Ranking minibinder variants against a Rieske domain-containing protein

The target is a Rieske domain-containing protein from Pseudomonadota: MSEPQRLKPVFPQDPKWPGEGSSRVPFWAYTREDLYKRELERLFYANHWCYVGLEAEIPNPGDFKRTVIGERSVIMVRDPDGGINVVENVCAHCGMRFCRERHGNAKDFFCPYHQWNYSLKGDLQGVPFRRGVKQDGKVNGGMPKDFKLEEHGLTKLKVAARGGAVFASFDHDVEPFEDCACTTAR

The starting minibinder is: GRLRRLHRRLARALTRAFDEVVAADDPADVAAARRRLRRELRAIDRELRRGGYSRREVFDEGIDVLVSLVREHGRRHERAIQSLFPVFLWLARQ

The predicted pose of the binder on its target:
Amino acid sequence: MSEPQRLKPVFPQDPKWPGEGSSRVPFWAYTREDLYKRELERLFYANHWCYVGLEAEIPNPGDFKRTVIGERSVIMVRDPDGGINVVENVCAHCGMRFCRERHGNAKDFFCPYHQWNYSLKGDLQGVPFRRGVKQDGKVNGGMPKDFKLEEHGLTKLKVAARGGAVFASFDHDVEPFEDCACTTAR
Amino acid sequence: GRLRRLHRRLARALTRAFDEVVAADDPADVAAARRRLRRELRAIDRELRRGGYSRREVFDEGIDVLVSLVREHGRRHERAIQSLFPVFLWLARQ
């Protein structure tokens, strides 16, 4: 899986990027990286709606599109029930991105690393060897006795649509999309 | 009248920001384009307030312009559109 494109300073003035072996991070690099991280938190990951795609890109049940909100990979998918779900492309078990295709059709989401299986709503519905493996009349491995599938789903985003465009938010307390254009009586 | 002029100004501001982000190869250029758009949107908002117009009218027009840009230019420029929506929505909440 290829890395996201490297971030560059807002005002590049020929200092080295952090992590190039120096014991000190230049003040401007730290300040600019901090501003960038705050921009990500304020604009993309908090109380805002972000564009993720068009409904026409996923016309059929199981159609999906992979995109990003800020630096976080997300999947927009047409649920068999006709709705649209947006989930984060991060396996709840290993933390790896599991969807590599930019678009396609799927019946479920499958993490290839440890084979956790998720519904198109992002619910964990299958894990290999949940009850362990029998060996010489004994069960070895398995998940903890109190393991609950429902506690280990994908991160689910709040979804809204307008004019055939789909928006999502990591913050489920975001104001309804129609209320974002706050109308002040005058 | 004045509202149509403001809508045209908004459409030009969004289209210009889109063109700038599409042409950018550097995150710094994208950030600069967003700052310019934010300034222009604030100016348009001030004119709306002076004229007694609703922010809803600017918000609806801006969304329609951005959606049109995505439909016209497709997936190729999705990142450009994604960079602009937060600035527009952030201003609408001010």

Every structure and effect here is computed rather than measured, with each outcome resting on a model's assessment of the predicted interface.

1. The Gly52Pro/Glu78Asp mutant is a better predicted binder than the starting baseline: agree or disagree? Disagree; it is predicted to bind worse. In binder helix 4, Glu78 forms a salt bridge with target Lys65 and a hydrogen bond to target Thr67. The shorter Asp keeps only the bridge, and the pose shifts. Binder loop position 52 makes no steady contact either way, though proline could strain the loop, so either swap may be responsible.

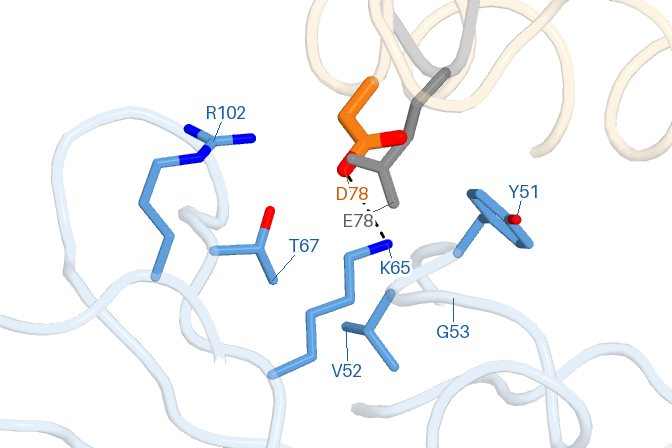
Glu78Asp is shown near target Lys65 and Thr67, with the old side chain gray, the new one orange and target residues blue. Only one of the repeated predictions is pictured each time, with dashes for its possible hydrogen bonds; a bond that most other predictions lack is treated as absent in the text.

2. Which direction does predicted binding move with Phe59Val/Gln82Leu? Sharply downward. In the baseline, Phe59 in binder helix 3 rests against target Phe177 and Ala181, while Gln82 in helix 4 hydrogen-bonds to target Thr67 and the backbone of Tyr51 and Val68. The mutant cannot be placed reliably on the target. Valine offers less surface and a leucine side chain cannot form hydrogen bonds, so both swaps plausibly hurt.

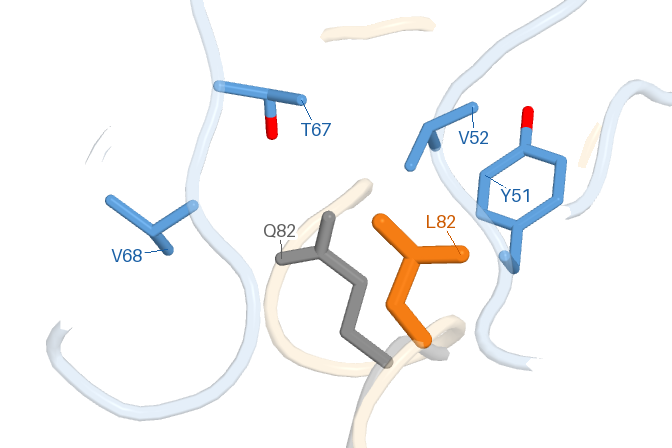
Gln82Leu is laid onto the baseline pose beside target Tyr51, Thr67 and Val68.

3. Where does Asp60Glu/Val67Trp land relative to the baseline? Far below it in predicted binding. Both swaps lie in binder helix 3, where Asp60 pairs with target Arg162 and Val67 just grazes target Gly163 and Ala165. No trustworthy pose emerges for the mutant. Tryptophan may be too bulky here, although the longer acid could also disturb the salt bridge.

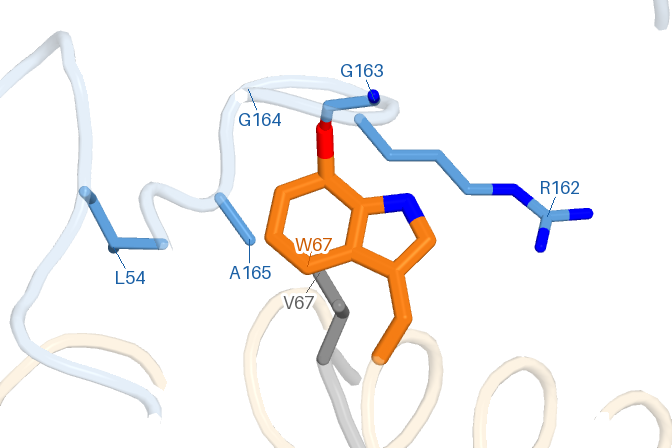
Val67Trp is shown with target Leu54, Arg162, Gly163 and Ala165.

4. Is Pro86Asn/Trp90Leu worth making? Probably, yes. A gain in binding is predicted, and this mutant becomes the baseline. In binder helix 4, Pro86 lies against target Leu43 and Phe44, and Trp90 against target Leu43 and His48. In the shifted pose, Asn86 retains Phe44 and Leu90 retains Leu43. These contacts do not explain the gain. Removing a proline may steady the helix, but the swaps are not tested separately.

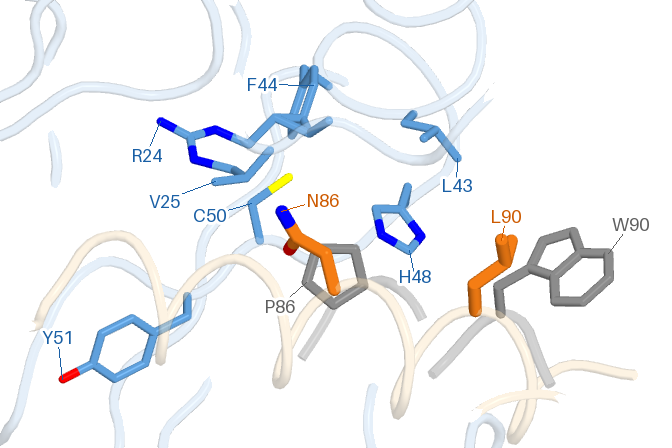
Pro86Asn/Trp90Leu is shown with target Leu43, Phe44 and His48.

5. Ala31Arg/Arg35Tyr improves on the baseline: agree or disagree? Disagree; predicted binding is about equal. Neither original residue, both in binder helix 2, holds a contact with the target. The pose shifts and binder Arg31 comes near the like-charged target Arg32, while Tyr35 finds no partner, so neither seems to add anything useful.

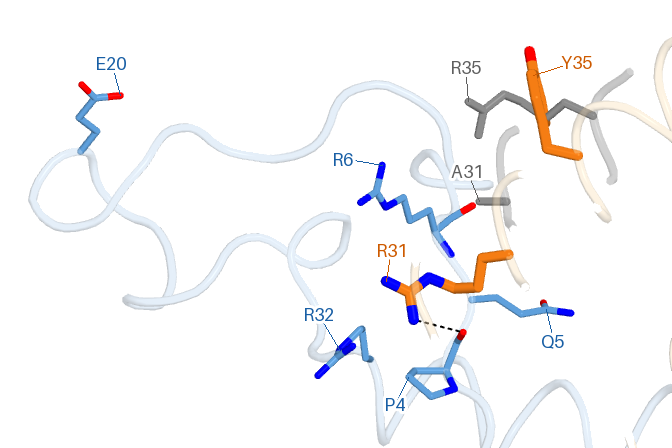
Ala31Arg/Arg35Tyr is shown with target Arg6, Glu20 and Arg32.

6. Which way does predicted binding move with Ala31Val/Val67Ile? Nowhere; it stays flat. Binder position 31 remains out of contact. In helix 3, Val67 now leans on target Leu54, whereas Ile67 meets target Arg162, Gly163, Ala165 and Phe167 in a shifted pose. Binder Asp64 gains a salt bridge to target Arg162 as binder Arg75 loses one to target Glu57, so gains and losses may cancel.

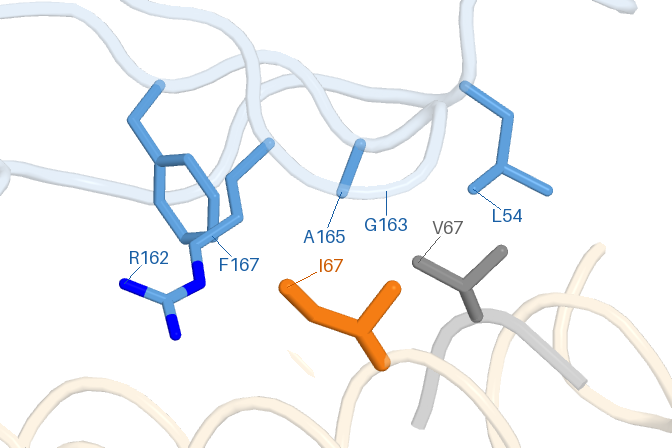
Val67Ile is shown among target Leu54, Arg162, Gly163, Ala165 and Phe167.

7. Where does Glu61Ala land relative to the baseline? Above it in predicted binding, and the swap is kept. Neither side chain at this position in binder helix 3 touches the target steadily, so the effect appears indirect. The pose shifts, binder Asn86 gains a hydrogen bond to the backbone of target Leu43, and binder Arg75 loses its bridge to target Glu57. Alanine's preference for helices or the removal of a negative charge may help.

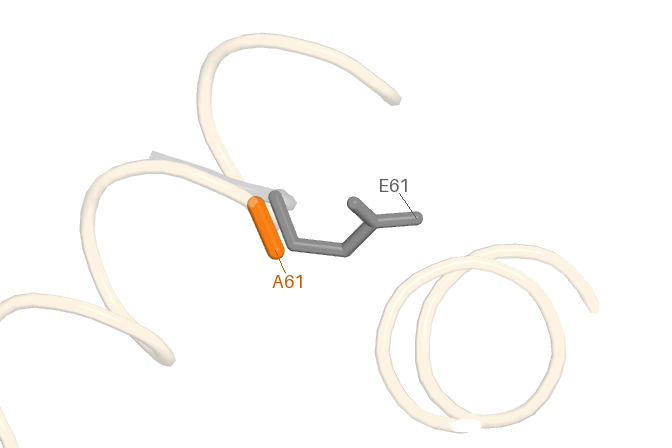
Glu61Ala is shown with no target residue close enough to draw.

8. What about Val70Ala/Leu90Trp: is it worth it? Probably, yes. Binding is predicted to rise, and both swaps carry forward. In binder helix 3, Val70 contacts target Tyr51 and Leu54, while the smaller Ala keeps only Tyr51. The restored Trp90 covers target Leu43 and His48, as Leu90 does in the outgoing baseline. The contacts offer no clear explanation, and neither swap can take sole credit.

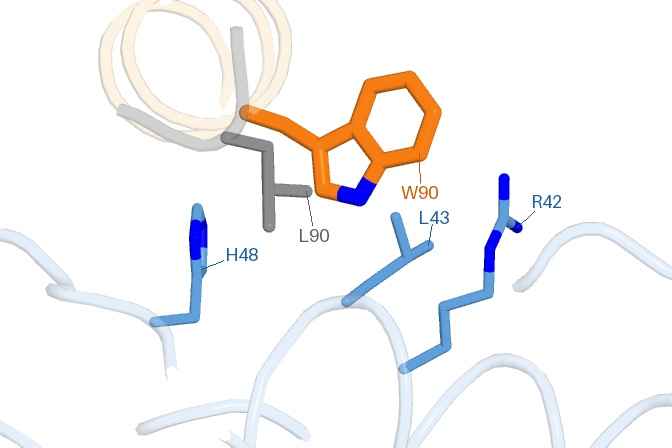
Leu90Trp is shown beside target Arg42, Leu43 and His48.

9. Asp60Tyr/Trp90Asp beats the baseline: agree or disagree? Disagree; it is expected to bind about equally. Binder position 60 gives up its salt bridge to target Arg162, instead lying against that arginine and hydrogen-bonding to the backbone of target Glu178, whose charge it no longer repels. Binder position 90 exchanges its packing against target Leu43 and His48 for a salt bridge with target Arg42. The trades seem to balance.

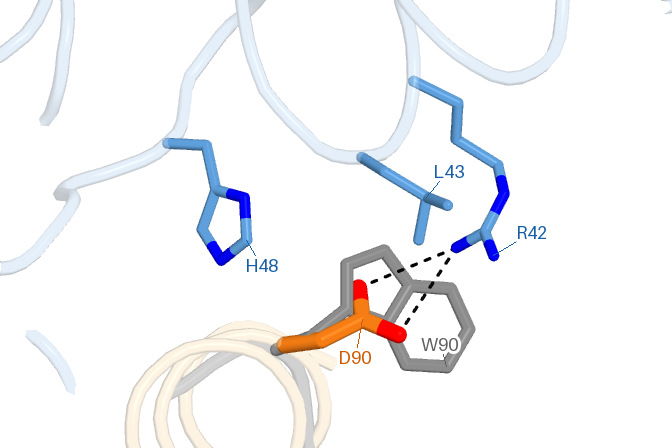
Trp90Asp is shown beside target Arg42, Leu43 and His48.

10. Which direction does Trp90Asn take predicted binding? Neither up nor down. Binder Asn90 only brushes target Arg42, Leu43 and His48, giving up the packing of the tryptophan ring. Meanwhile, binder Ile63 reaches target Phe177 and binder Arg93 hydrogen-bonds to the backbone of target Arg42. This lone swap suggests that the large ring is dispensable, perhaps because other contacts compensate.

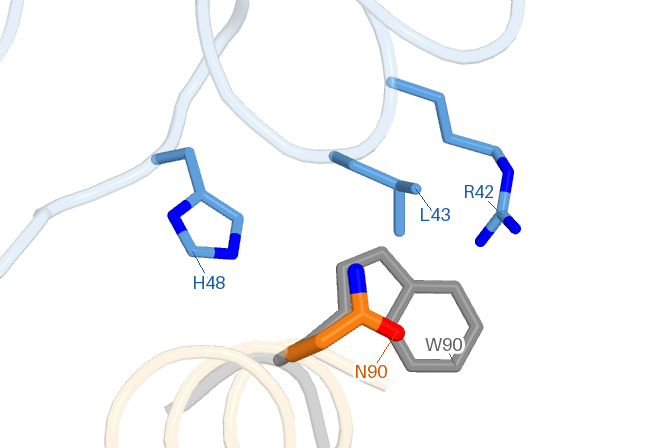
Trp90Asn is shown beside target Arg42, Leu43 and His48.

11. Where does Gln82Asp/Trp90Tyr stand against the baseline? Below it in predicted binding. Binder Gln82 hydrogen-bonds to target Thr67 and the backbone of Tyr51 and Val68, but Asp82 hardly reaches that surface. Binder Tyr90 keeps target Leu43 and loses His48. Since position 90 tolerates asparagine, Asp82 is the likelier cause: it is shorter than glutamine, and its charged side chain cannot donate a hydrogen bond.

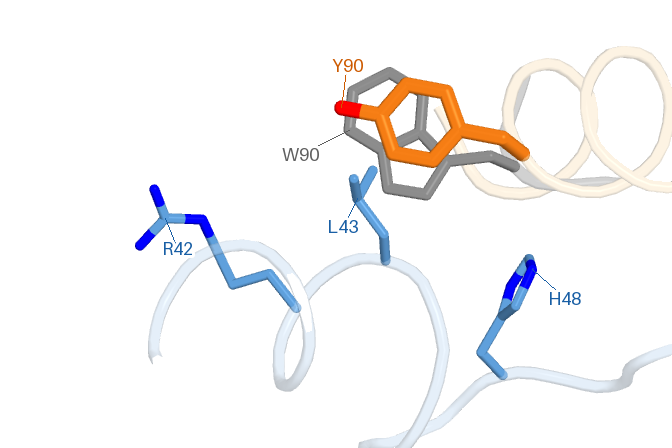
Trp90Tyr is shown beside target Arg42, Leu43 and His48.

12. Would Phe59Ile/Phe85Trp be worthwhile? Probably not; binding is predicted to fall steeply. Binder Phe59 spans target Phe177, Cys180 and Ala181, of which Ile59 retains only Ala181. In helix 4, Trp85 keeps the contacts of Phe85 with target Tyr51 and Phe167, adding Cys50, Phe177 and a hydrogen bond to the Trp49 backbone. However, the pose shifts and binder Arg56 lets go of target Glu178. Losing the ring at 59, crowding at 85, or both may outweigh the additions.

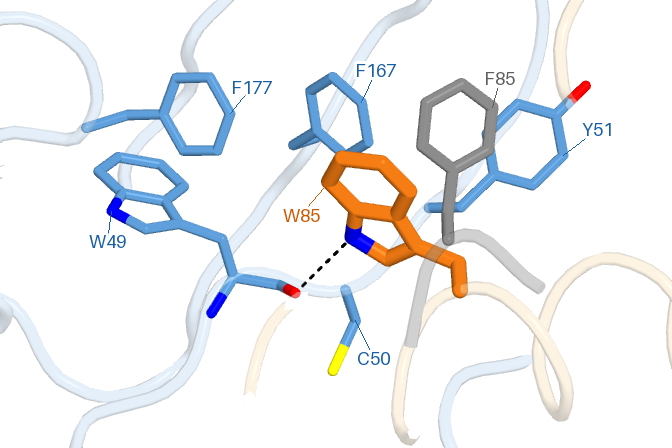
Phe85Trp is shown among target Trp49, Cys50, Tyr51, Phe167 and Phe177.

13. Ala31Glu makes a better predicted binder than the baseline: agree or disagree? Disagree; the two are about equal. Binder Glu31 reaches from helix 2 to target Pro9, where alanine has no lasting contact. That touch lies outside the main interface and seems to contribute little.

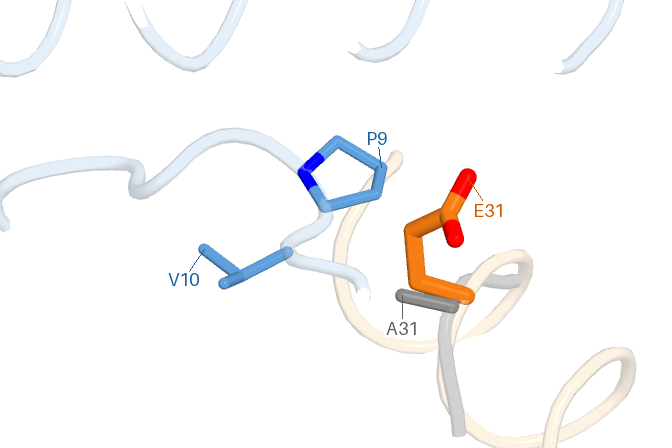
Ala31Glu is shown near target Pro9 and Val10.

14. Which way does predicted binding go with Ile63Ala/Gln94Met? It stays level. In binder helix 3, Ala63 still contacts target Arg162, as isoleucine does. At the binder's tail, position 94 merely skims target Thr184 instead of Arg186. The shifted pose brings binder Val67 against target Arg162, Gly163 and Ala165, perhaps offsetting the lost salt bridge between binder Arg56 and target Glu178.

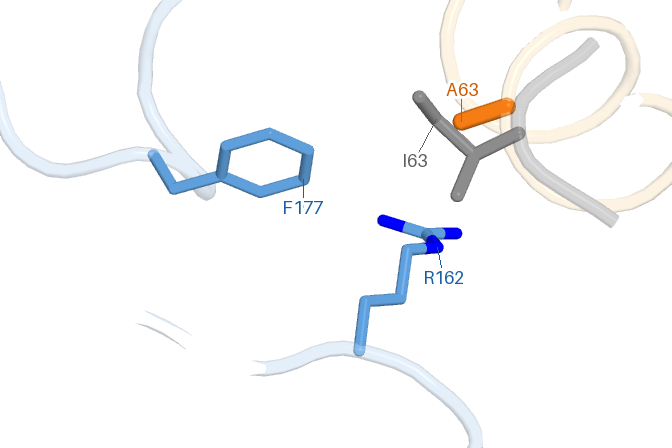
Ile63Ala is shown with target Arg162 and Phe177.

15. Where does Arg38Asp/Arg55Ile land relative to the baseline? Below it in predicted binding. Position 38 in binder helix 2 has no steady contact before or after. Arg55 in helix 3 lightly touches target Cys180, Ala181 and Thr183, and Ile55 loses even that. As the pose shifts, binder Arg56 loses its bonds to target Glu178 and binder Phe59 leaves target Cys180. The cost looks indirect, possibly arising from the drop in positive charge.

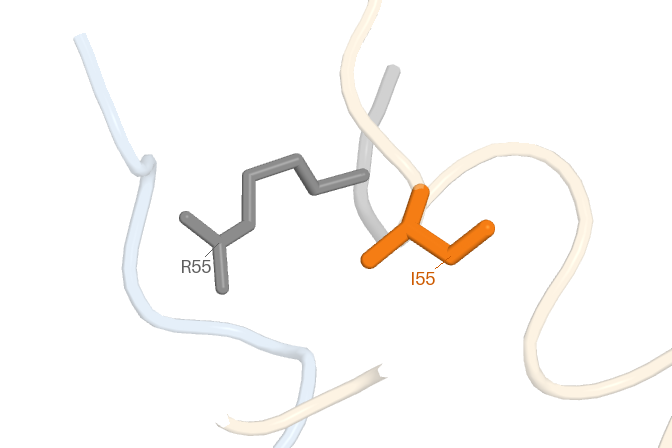
Arg55Ile is shown with the old binder laid onto the new pose and no target residue close enough to draw.

16. Is Leu89Asp worth a try? Probably not; weaker binding is predicted. Leu89 in binder helix 4 nestles against the aromatic target residues Trp49, Phe167 and Phe177. Asp89 instead touches and hydrogen-bonds to target His48, while binder Gln82 loses its bond to target Thr67. A charged group probably suits this oily patch poorly, and the new bond does not appear to replace the lost packing.

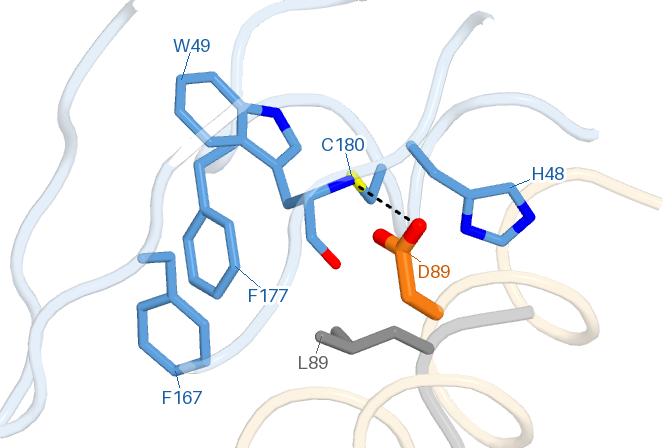
Leu89Asp is shown among target His48, Trp49, Phe167 and Phe177.

17. Ala28Ser/Leu91Tyr outdoes the baseline: agree or disagree? Disagree; about the same binding is expected. Binder positions 28, in helix 2, and 91, in helix 4, make no consistent target contact with either the old or the new side chains. Binder Arg71 loses its contact with target Leu54, at no evident cost.

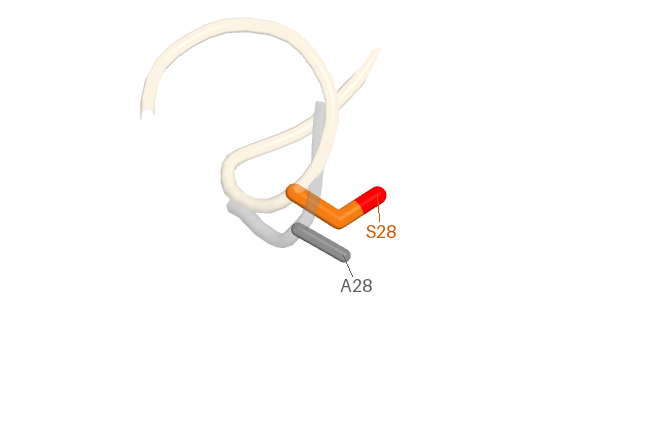
Ala28Ser is shown with no target residue close enough to draw.

The best design overall is mutant 8, which is predicted to bind far better than the start and has a confidently modelled interface. It carries Glu61Ala/Val70Ala/Pro86Asn, with position 90 back at tryptophan: GRLRRLHRRLARALTRAFDEVVAADDPADVAAARRRLRRELRAIDRELRRGGYSRREVFDAGIDVLVSLAREHGRRHERAIQSLFNVFLWLARQ

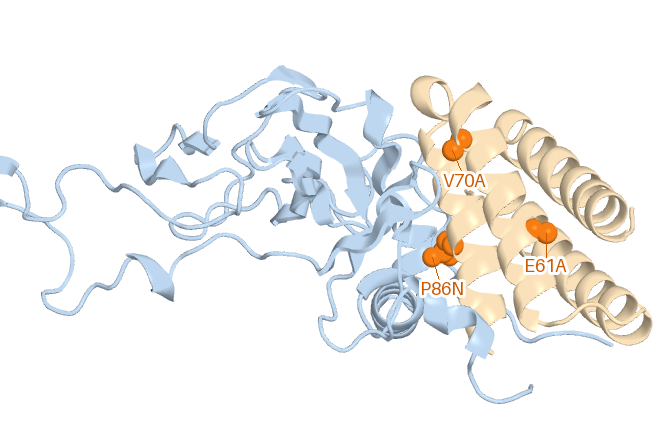
The whole final complex is shown with the target pale blue, the binder pale orange and the side chains that differ from the start as orange spheres.

So what does this target want from a binder? The predictions favor hydrophobic side chains on helices 3 and 4 that fit its aromatic surface. Binder Phe59 meets target Phe177, Cys180 and Ala181; Phe85 meets target Tyr51 and Phe167; and Leu89 meets target Trp49, Phe167 and Phe177. Of these, only Leu89 is tested alone.

Around that core, they favor polar side chains with the right reach. Binder Gln82 bonds to the target's strand backbone and Thr67, Glu78 to target Lys65 and Thr67, and Asn86 to target His48 and the Leu43 backbone. Binder Arg56 and Asp60 pair with target Glu178 and Arg162, respectively, although some mutants lose these bridges without a net cost. Alanine serves well at binder positions 61 and 70, and positions 31 and 90 accept varied chemistry.

The predictions argue against aspartate at binder position 89. Less certainly, because the swaps come in pairs, they also disfavor smaller aliphatic residues at 59, tryptophan at 67 or 85, leucine or aspartate at 82, a shorter acid at 78, proline at 52 or 86, and replacing both Arg38 and Arg55. Overall, they favor preserving the fit of the hydrophobic core and its neighboring hydrogen bonds over simply adding contacts.